A minibinder against translation initiation factor IF-1

The starting design was a 72-residue minibinder that laid its third and fourth helices against translation initiation factor IF-1 from the Terrabacteria group. All structures and binding changes here were computed from modelled interfaces, not measured.

Target sequence: MSATEERELEGTVVEVLPKAMFRVRLSKGGEVFAHVSGDVKSLITRVLPGDRVRLELSPYHPGRGRIVTVVSRQSTS

Starting design: PEEERRAAGLSPAEQMEEETRRIVREIRRMPAPEGEKRRAIEWAREMGEYASLEILREMARNARRRLRRLAQ

Structure prediction before any mutation:
Amino acid sequence: MSATEERELEGTVVEVLPKAMFRVRLSKGGEVFAHVSGDVKSLITRVLPGDRVRLELSPYHPGRGRIVTVVSRQSTS
Amino acid sequence: PEEERRAAGLSPAEQMEEETRRIVREIRRMPAPEGEKRRAIEWAREMGEYASLEILREMARNARRRLRRLAQ
């Protein structure tokens, strides 16, 4: 049975990891490891802990996603 | 598991680039809906920049399996 295609999810960056990867806590619960989507990589030059992001989950790897937008930035650590 | 490193004679980053190109080429040739192939190619290219060879290959295997189910 075909599942409903995943929608973008919101989350908060909780940790910056090596190789420009990020641990993101999803608003709905749970965490995923994400990179910045290639489509917006030139627009998103820095992602920091506390930033709220919109991301897309991978249909091919559980627990992985890609950041497609920074919704708001946290200017204090 | 190391034949690709030996055969390529390439740095780890170069090996990822070569593997990514190979995966994209394979997906393009599959008889699956074009939108589904485009999505898989996008993910392969992005994973090729950030993942390990093992993760990239696992993704490619999963993608080909899904695309085969969608093919006529």

On binder helix 3, W43 covered target residues E56 to Y60, G65 and R66, while R39, E42, E46 and E49 formed salt bridges. Helix 4 gathered around the target loop carrying P59, Y60 and H61. Each variant was compared with the template, the best design up to that point.

The first variant changed M to Y at position 59, where the helix 4 methionine rested against target Y60. The result was a predicted loss of binding. The variant could not be placed reliably on the target; perhaps a rigid ring fitted less easily than a flexible chain.

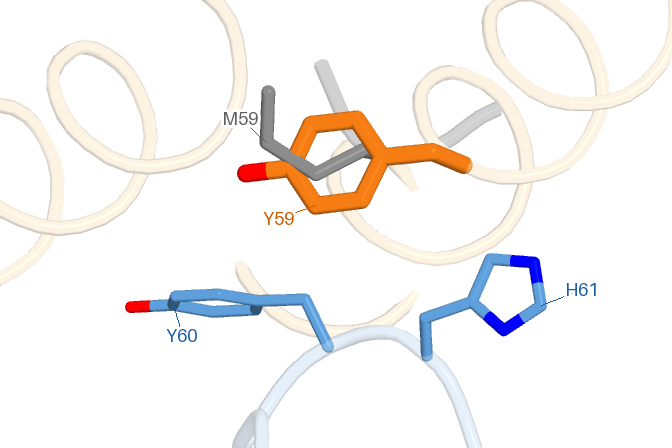
M to Y at position 59 beside target Y60 and H61, with the old side chain gray, the new one orange and target residues blue. Throughout, dashed lines are the polar contacts of just the one model drawn; the description keeps to bonds found in a majority of the models.

The next paired W to T at position 43 with I to N at position 55. The tryptophan had spanned the patch around target P59, and the isoleucine had touched target H61. A large predicted loss followed, with no dependable binding arrangement. Both mutations removed nonpolar surface, a likely cause, though their effects were not separated.

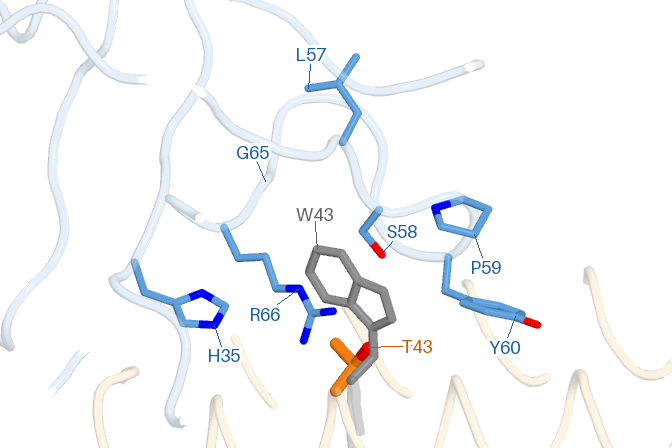
W to T at position 43, with target H35, L57 to Y60, G65 and R66.

On helix 4, N to W at position 62 came with R to F at position 66. The old residues both touched target Y60 and hydrogen-bonded to the backbone of target Y60 and P59, respectively. This gave a predicted loss. The new contacts were uncertain, but two bulky rings may have crowded the loop.

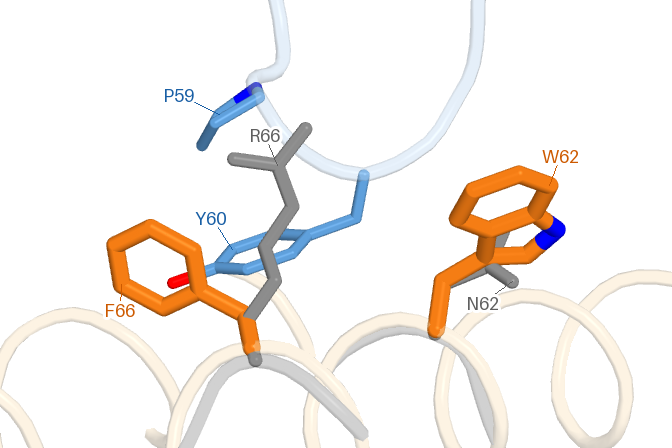
N to W at position 62 and R to F at position 66, overlaid on the earlier pose beside target P59 and Y60.

Another variant combined A to E at position 51 with A to G at position 60. Binder A51, in a loop, only grazed target R64, and A60 on helix 4 had no lasting target contact. The pair produced a large predicted gain and became the template. E51 lay against target R64 and formed a salt bridge with it, while G60 made no steady contact. Elsewhere, the backbone of binder A40 gained a hydrogen bond to target Y60, and binder R66 let go of target P59. The new charge pair was the likeliest explanation, although neither mutation was tried alone.

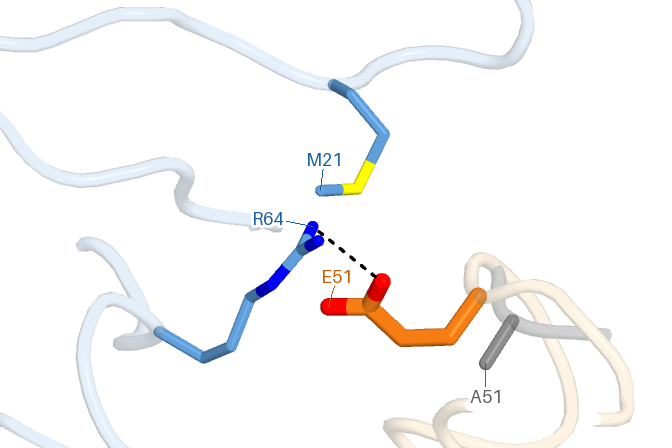
A to E at position 51, with target M21 and R64.

With E51 and G60 carried forward, M to Y at position 59 was tried again, the methionine still lying against target Y60. The predicted loss was large. Again no reliable placement emerged, suggesting that tyrosine suited neither background.

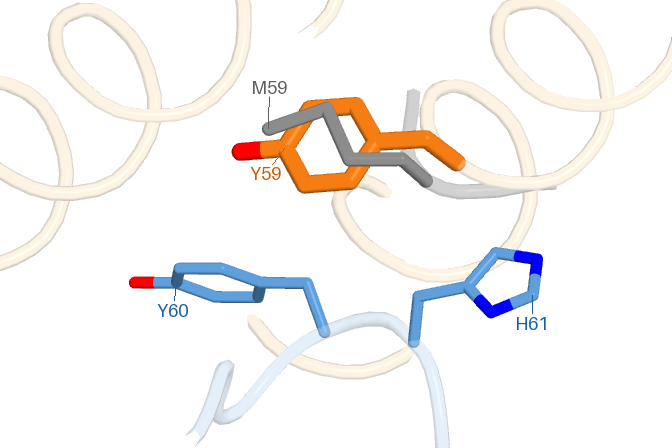
M to Y at position 59, with target Y60 and H61.

The mutation N to L at position 62 replaced an asparagine that touched target Y60 and hydrogen-bonded to its backbone. It brought a large predicted loss. Leucine still touched Y60, but its side chain could not make the hydrogen bond, which may have held the loop in place. Binder I55 also lost contact with target H61 and R64.

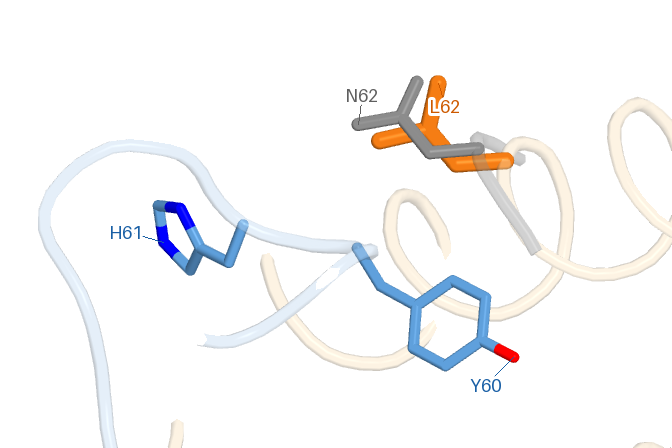
N to L at position 62, with target Y60 and H61.

On helix 3, M to I at position 47 altered a residue that leaned on target R64. The outcome was a predicted loss. Isoleucine merely brushed target H61, and despite new contacts elsewhere, the hydrogen bonds from binder A40 and E58 to target Y60 and H61 disappeared. The shorter, branched side chain probably lacked methionine's reach.

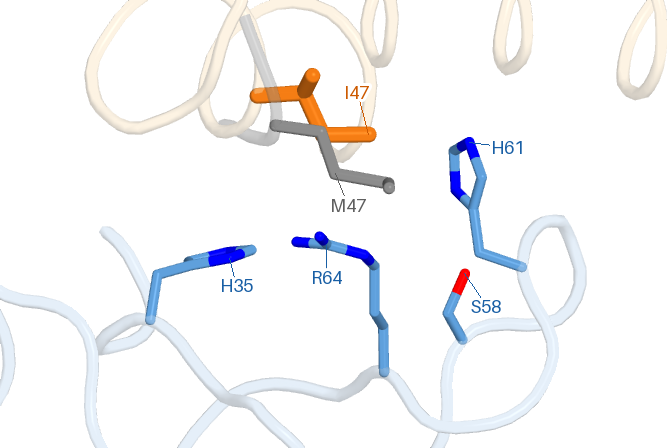
M to I at position 47, with target H35, S58, H61 and R64.

At the binder's N terminus, P to S at position 1 changed a residue with no steady target contact. A predicted gain made this variant the template. Serine did not engage the target either. Binder E42 regained a salt bridge with target R66 but also moved near the like-charged target D39, so the contacts did not clearly explain the gain.

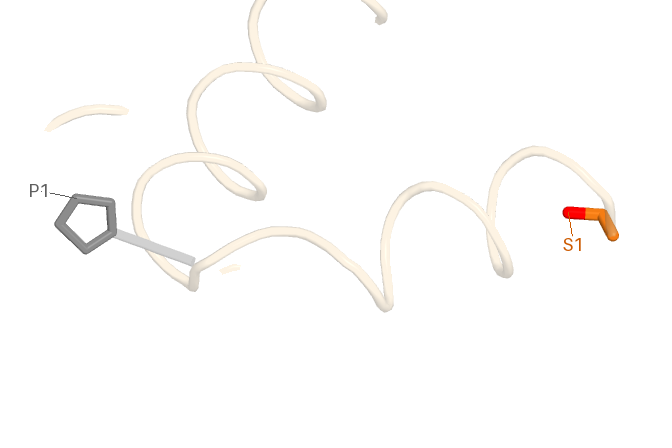
P to S at position 1, with the old binder overlaid on the new pose and no target residue close enough to draw.

On the template carrying S1, E51 and G60, M to L at position 59 revisited the methionine beside target Y60. A large predicted loss resulted. Leucine kept that contact, and binder R39 added one with Y60, leaving no obvious cause. Together with the tyrosine results, this suggested that methionine's particular shape or flexibility mattered.

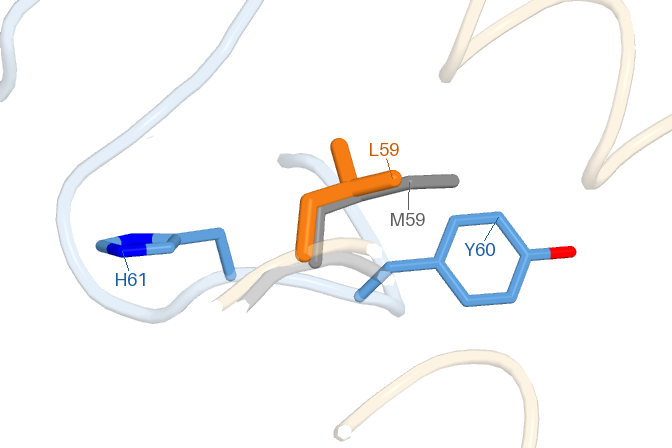
M to L at position 59, with target Y60 and H61.

The mutation I to L at position 55 reshaped a side chain nestled against target H61 and R64. It led to a large predicted loss. Leucine only skimmed both residues, while binder A40 parted from target Y60 and binder Y50 from target M21. Moving the branch point apparently loosened the fit, even though other contacts formed.

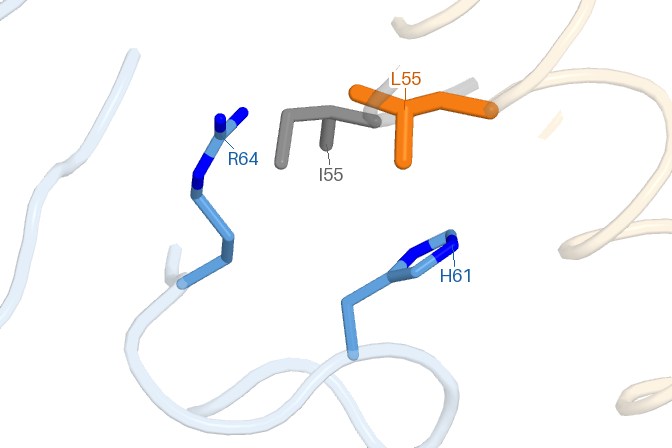
I to L at position 55, with target H61 and R64.

Next came W to R at position 43, where the ring contacted target H35, E56 to Y60, G65 and R66. The predicted loss was large, and the binder found no reliable position. Arginine probably could not replace the broad ring, much as threonine could not, and it may have been repelled by target R66.

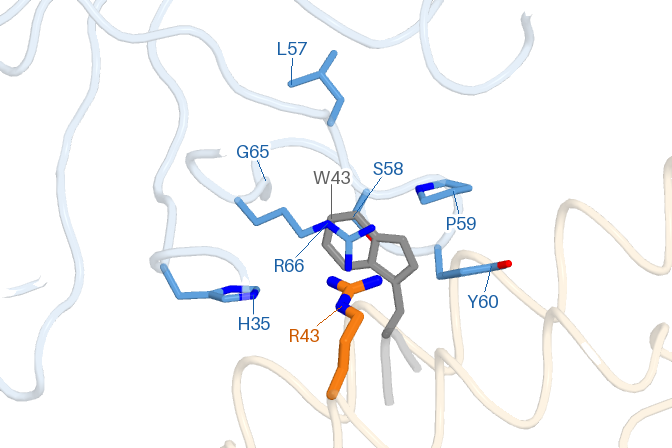
W to R at position 43, overlaid on the earlier pose with target H35, L57 to Y60, G65 and R66.

One variant joined R to N at position 39 with E to S at position 58. Binder R39 had a salt bridge with target E56 and a hydrogen bond to target T4, though it sat near the like-charged target R66. Binder E58 hydrogen-bonded to target H61. Together the mutations caused a large predicted loss. The arrangement was uncertain, but the shorter side chains may have fallen short of those partners.

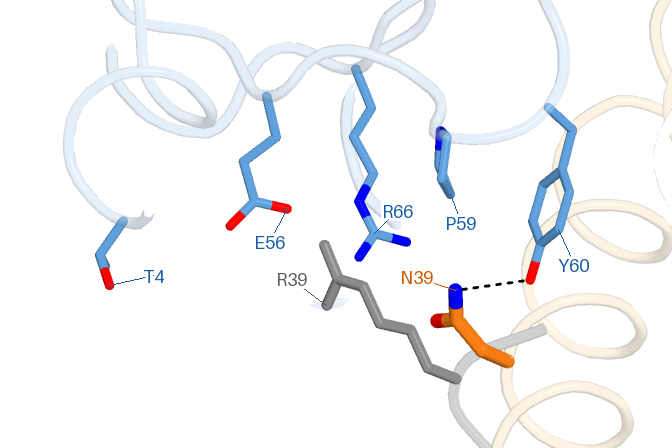
R to N at position 39, with target T4, E56, P59, Y60 and R66.

Another paired Y to E at position 50 with E to Y at position 58. The tyrosine had covered target A20, M21 and H35, and the glutamate had bonded to target H61. The swap gave a large predicted loss. E50 made no stable contact, Y58 lay against target Y60, and binder E49 lost its salt bridge with target K41. Uncovering a largely nonpolar patch plausibly contributed, though either mutation could have been responsible.

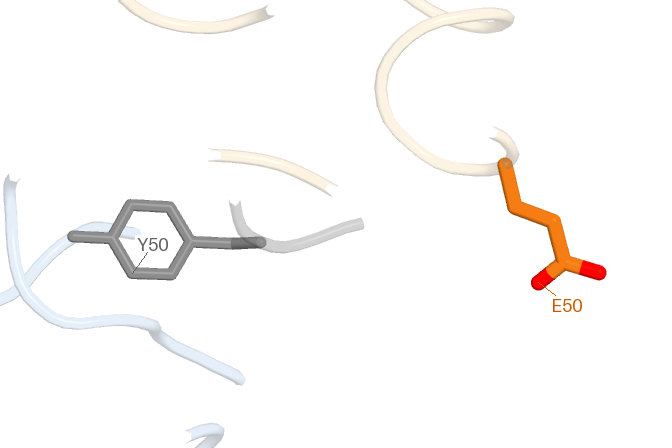
Y to E at position 50, with the old binder overlaid on the new pose and no target residue close enough to draw.

The mutation I to D at position 55 put a charge where isoleucine had met target H61 and R64. There was a large predicted loss. Aspartate formed a salt bridge with R64, but the close packing vanished, as did the hydrogen bond from binder E58 to target H61. As with leucine, a poorer fit seemed the likely cause, and a charge pair did not make up for it.

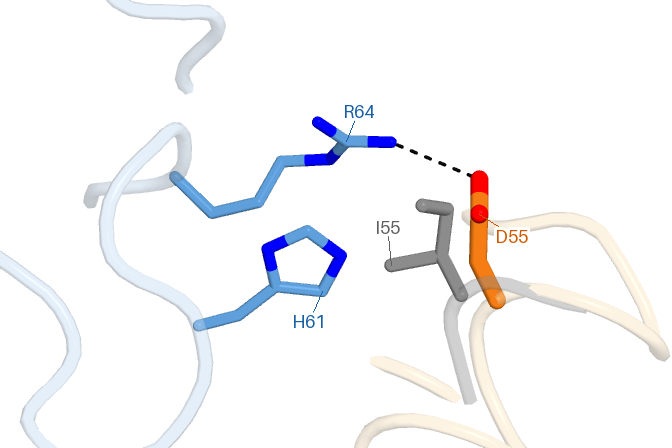
I to D at position 55, with target H61 and R64.

On helix 4, A to F at position 63 enlarged a small residue that sat against target Y60. The variant showed a large predicted loss. Phenylalanine still touched Y60, but the hydrogen bond between that residue and the backbone of binder A40 was gone. The added bulk may have shifted the tyrosine from its place between the helices.

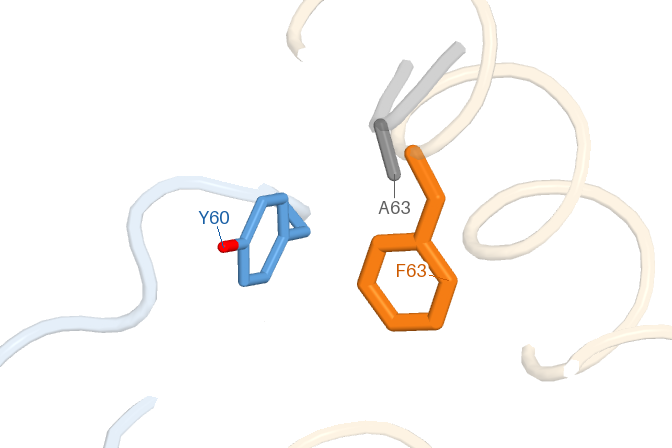
A to F at position 63, with target Y60.

A further variant combined Y to F at position 50 with E to D at position 51. The tyrosine had touched target A20, M21 and H35, while the glutamate had touched target M21 and formed a salt bridge with target R64. Predicted binding was essentially unchanged, and the template was kept. F50 contacted target A20, H35 and I44, while D51 retained the salt bridge and added a backbone hydrogen bond to target K19. Keeping a ring and a negative charge appeared sufficient, although opposing effects could have cancelled.

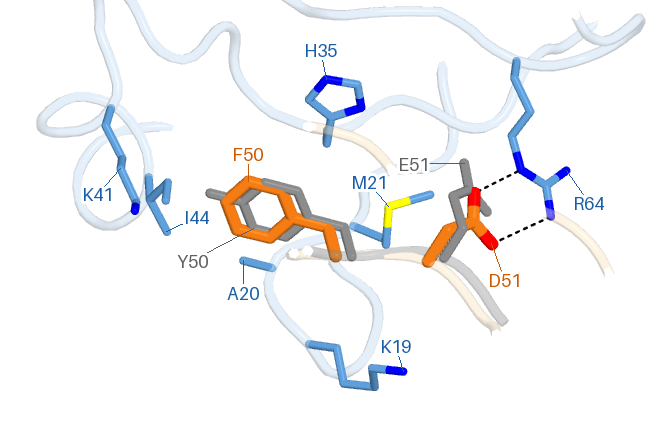
Y to F at position 50 and E to D at position 51, with target K19, A20, M21, H35, K41, I44 and R64.

Y to W at position 50 was then paired with N to D at position 62. The tyrosine had lain on target A20, M21 and H35, and the asparagine had bonded to the backbone of target Y60. A large predicted loss followed, without a trustworthy placement. Tryptophan may have been too big, or aspartate may have failed because it cannot donate a hydrogen bond as asparagine does.

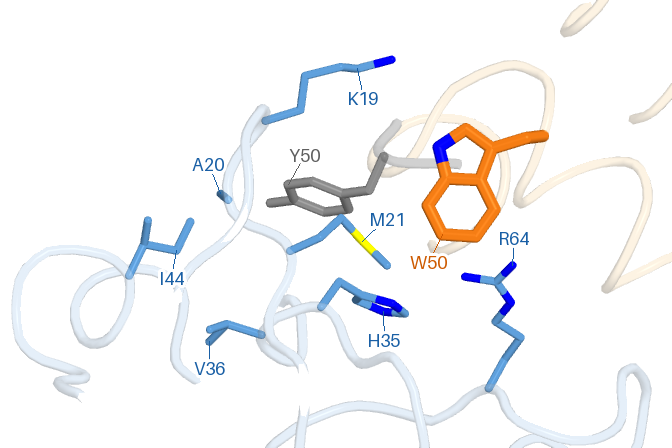
Y to W at position 50, overlaid on the earlier pose with target K19, A20, M21, H35, V36, I44 and R64.

The best design overall carried P to S at position 1, A to E at position 51 and A to G at position 60. It had a confidently modelled interface and a large predicted gain over the start.

Final design: SEEERRAAGLSPAEQMEEETRRIVREIRRMPAPEGEKRRAIEWAREMGEYESLEILREMGRNARRRLRRLAQ

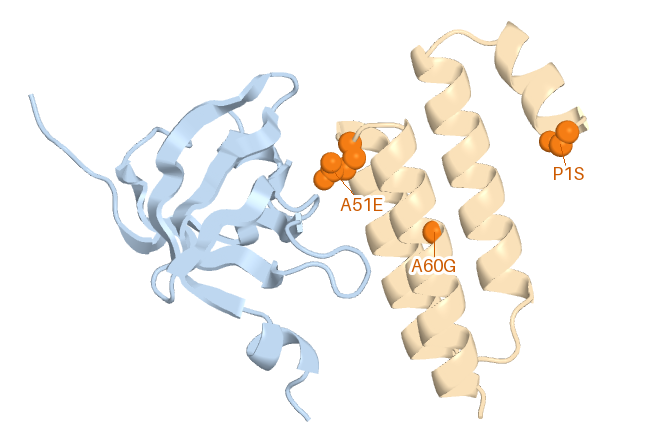
The whole final complex, with the target pale blue, the binder pale orange and the side chains that differ from the start as orange spheres.

The predictions favored a binder with tryptophan at position 43 spread over the patch around target P59, a tyrosine-sized ring at 50 beside target A20 and H35, and an acidic residue at 51 paired with target R64. Around target Y60 they favored flexible methionine at 59, hydrogen-bonding asparagine at 62 and small alanine at 63, with isoleucine at 55 against target H61 and R64. Methionine was preferred to isoleucine at 47, and serine to proline at 1. Long charged side chains at 39 and 58 appeared useful but were never changed singly, and the salt bridges of binder E42, E46 and E49 went untested. The changes to avoid, by these predictions, were adding bulk around target Y60, replacing nonpolar contacts with polar or charged groups, and even swapping in leucine at 55 or 59.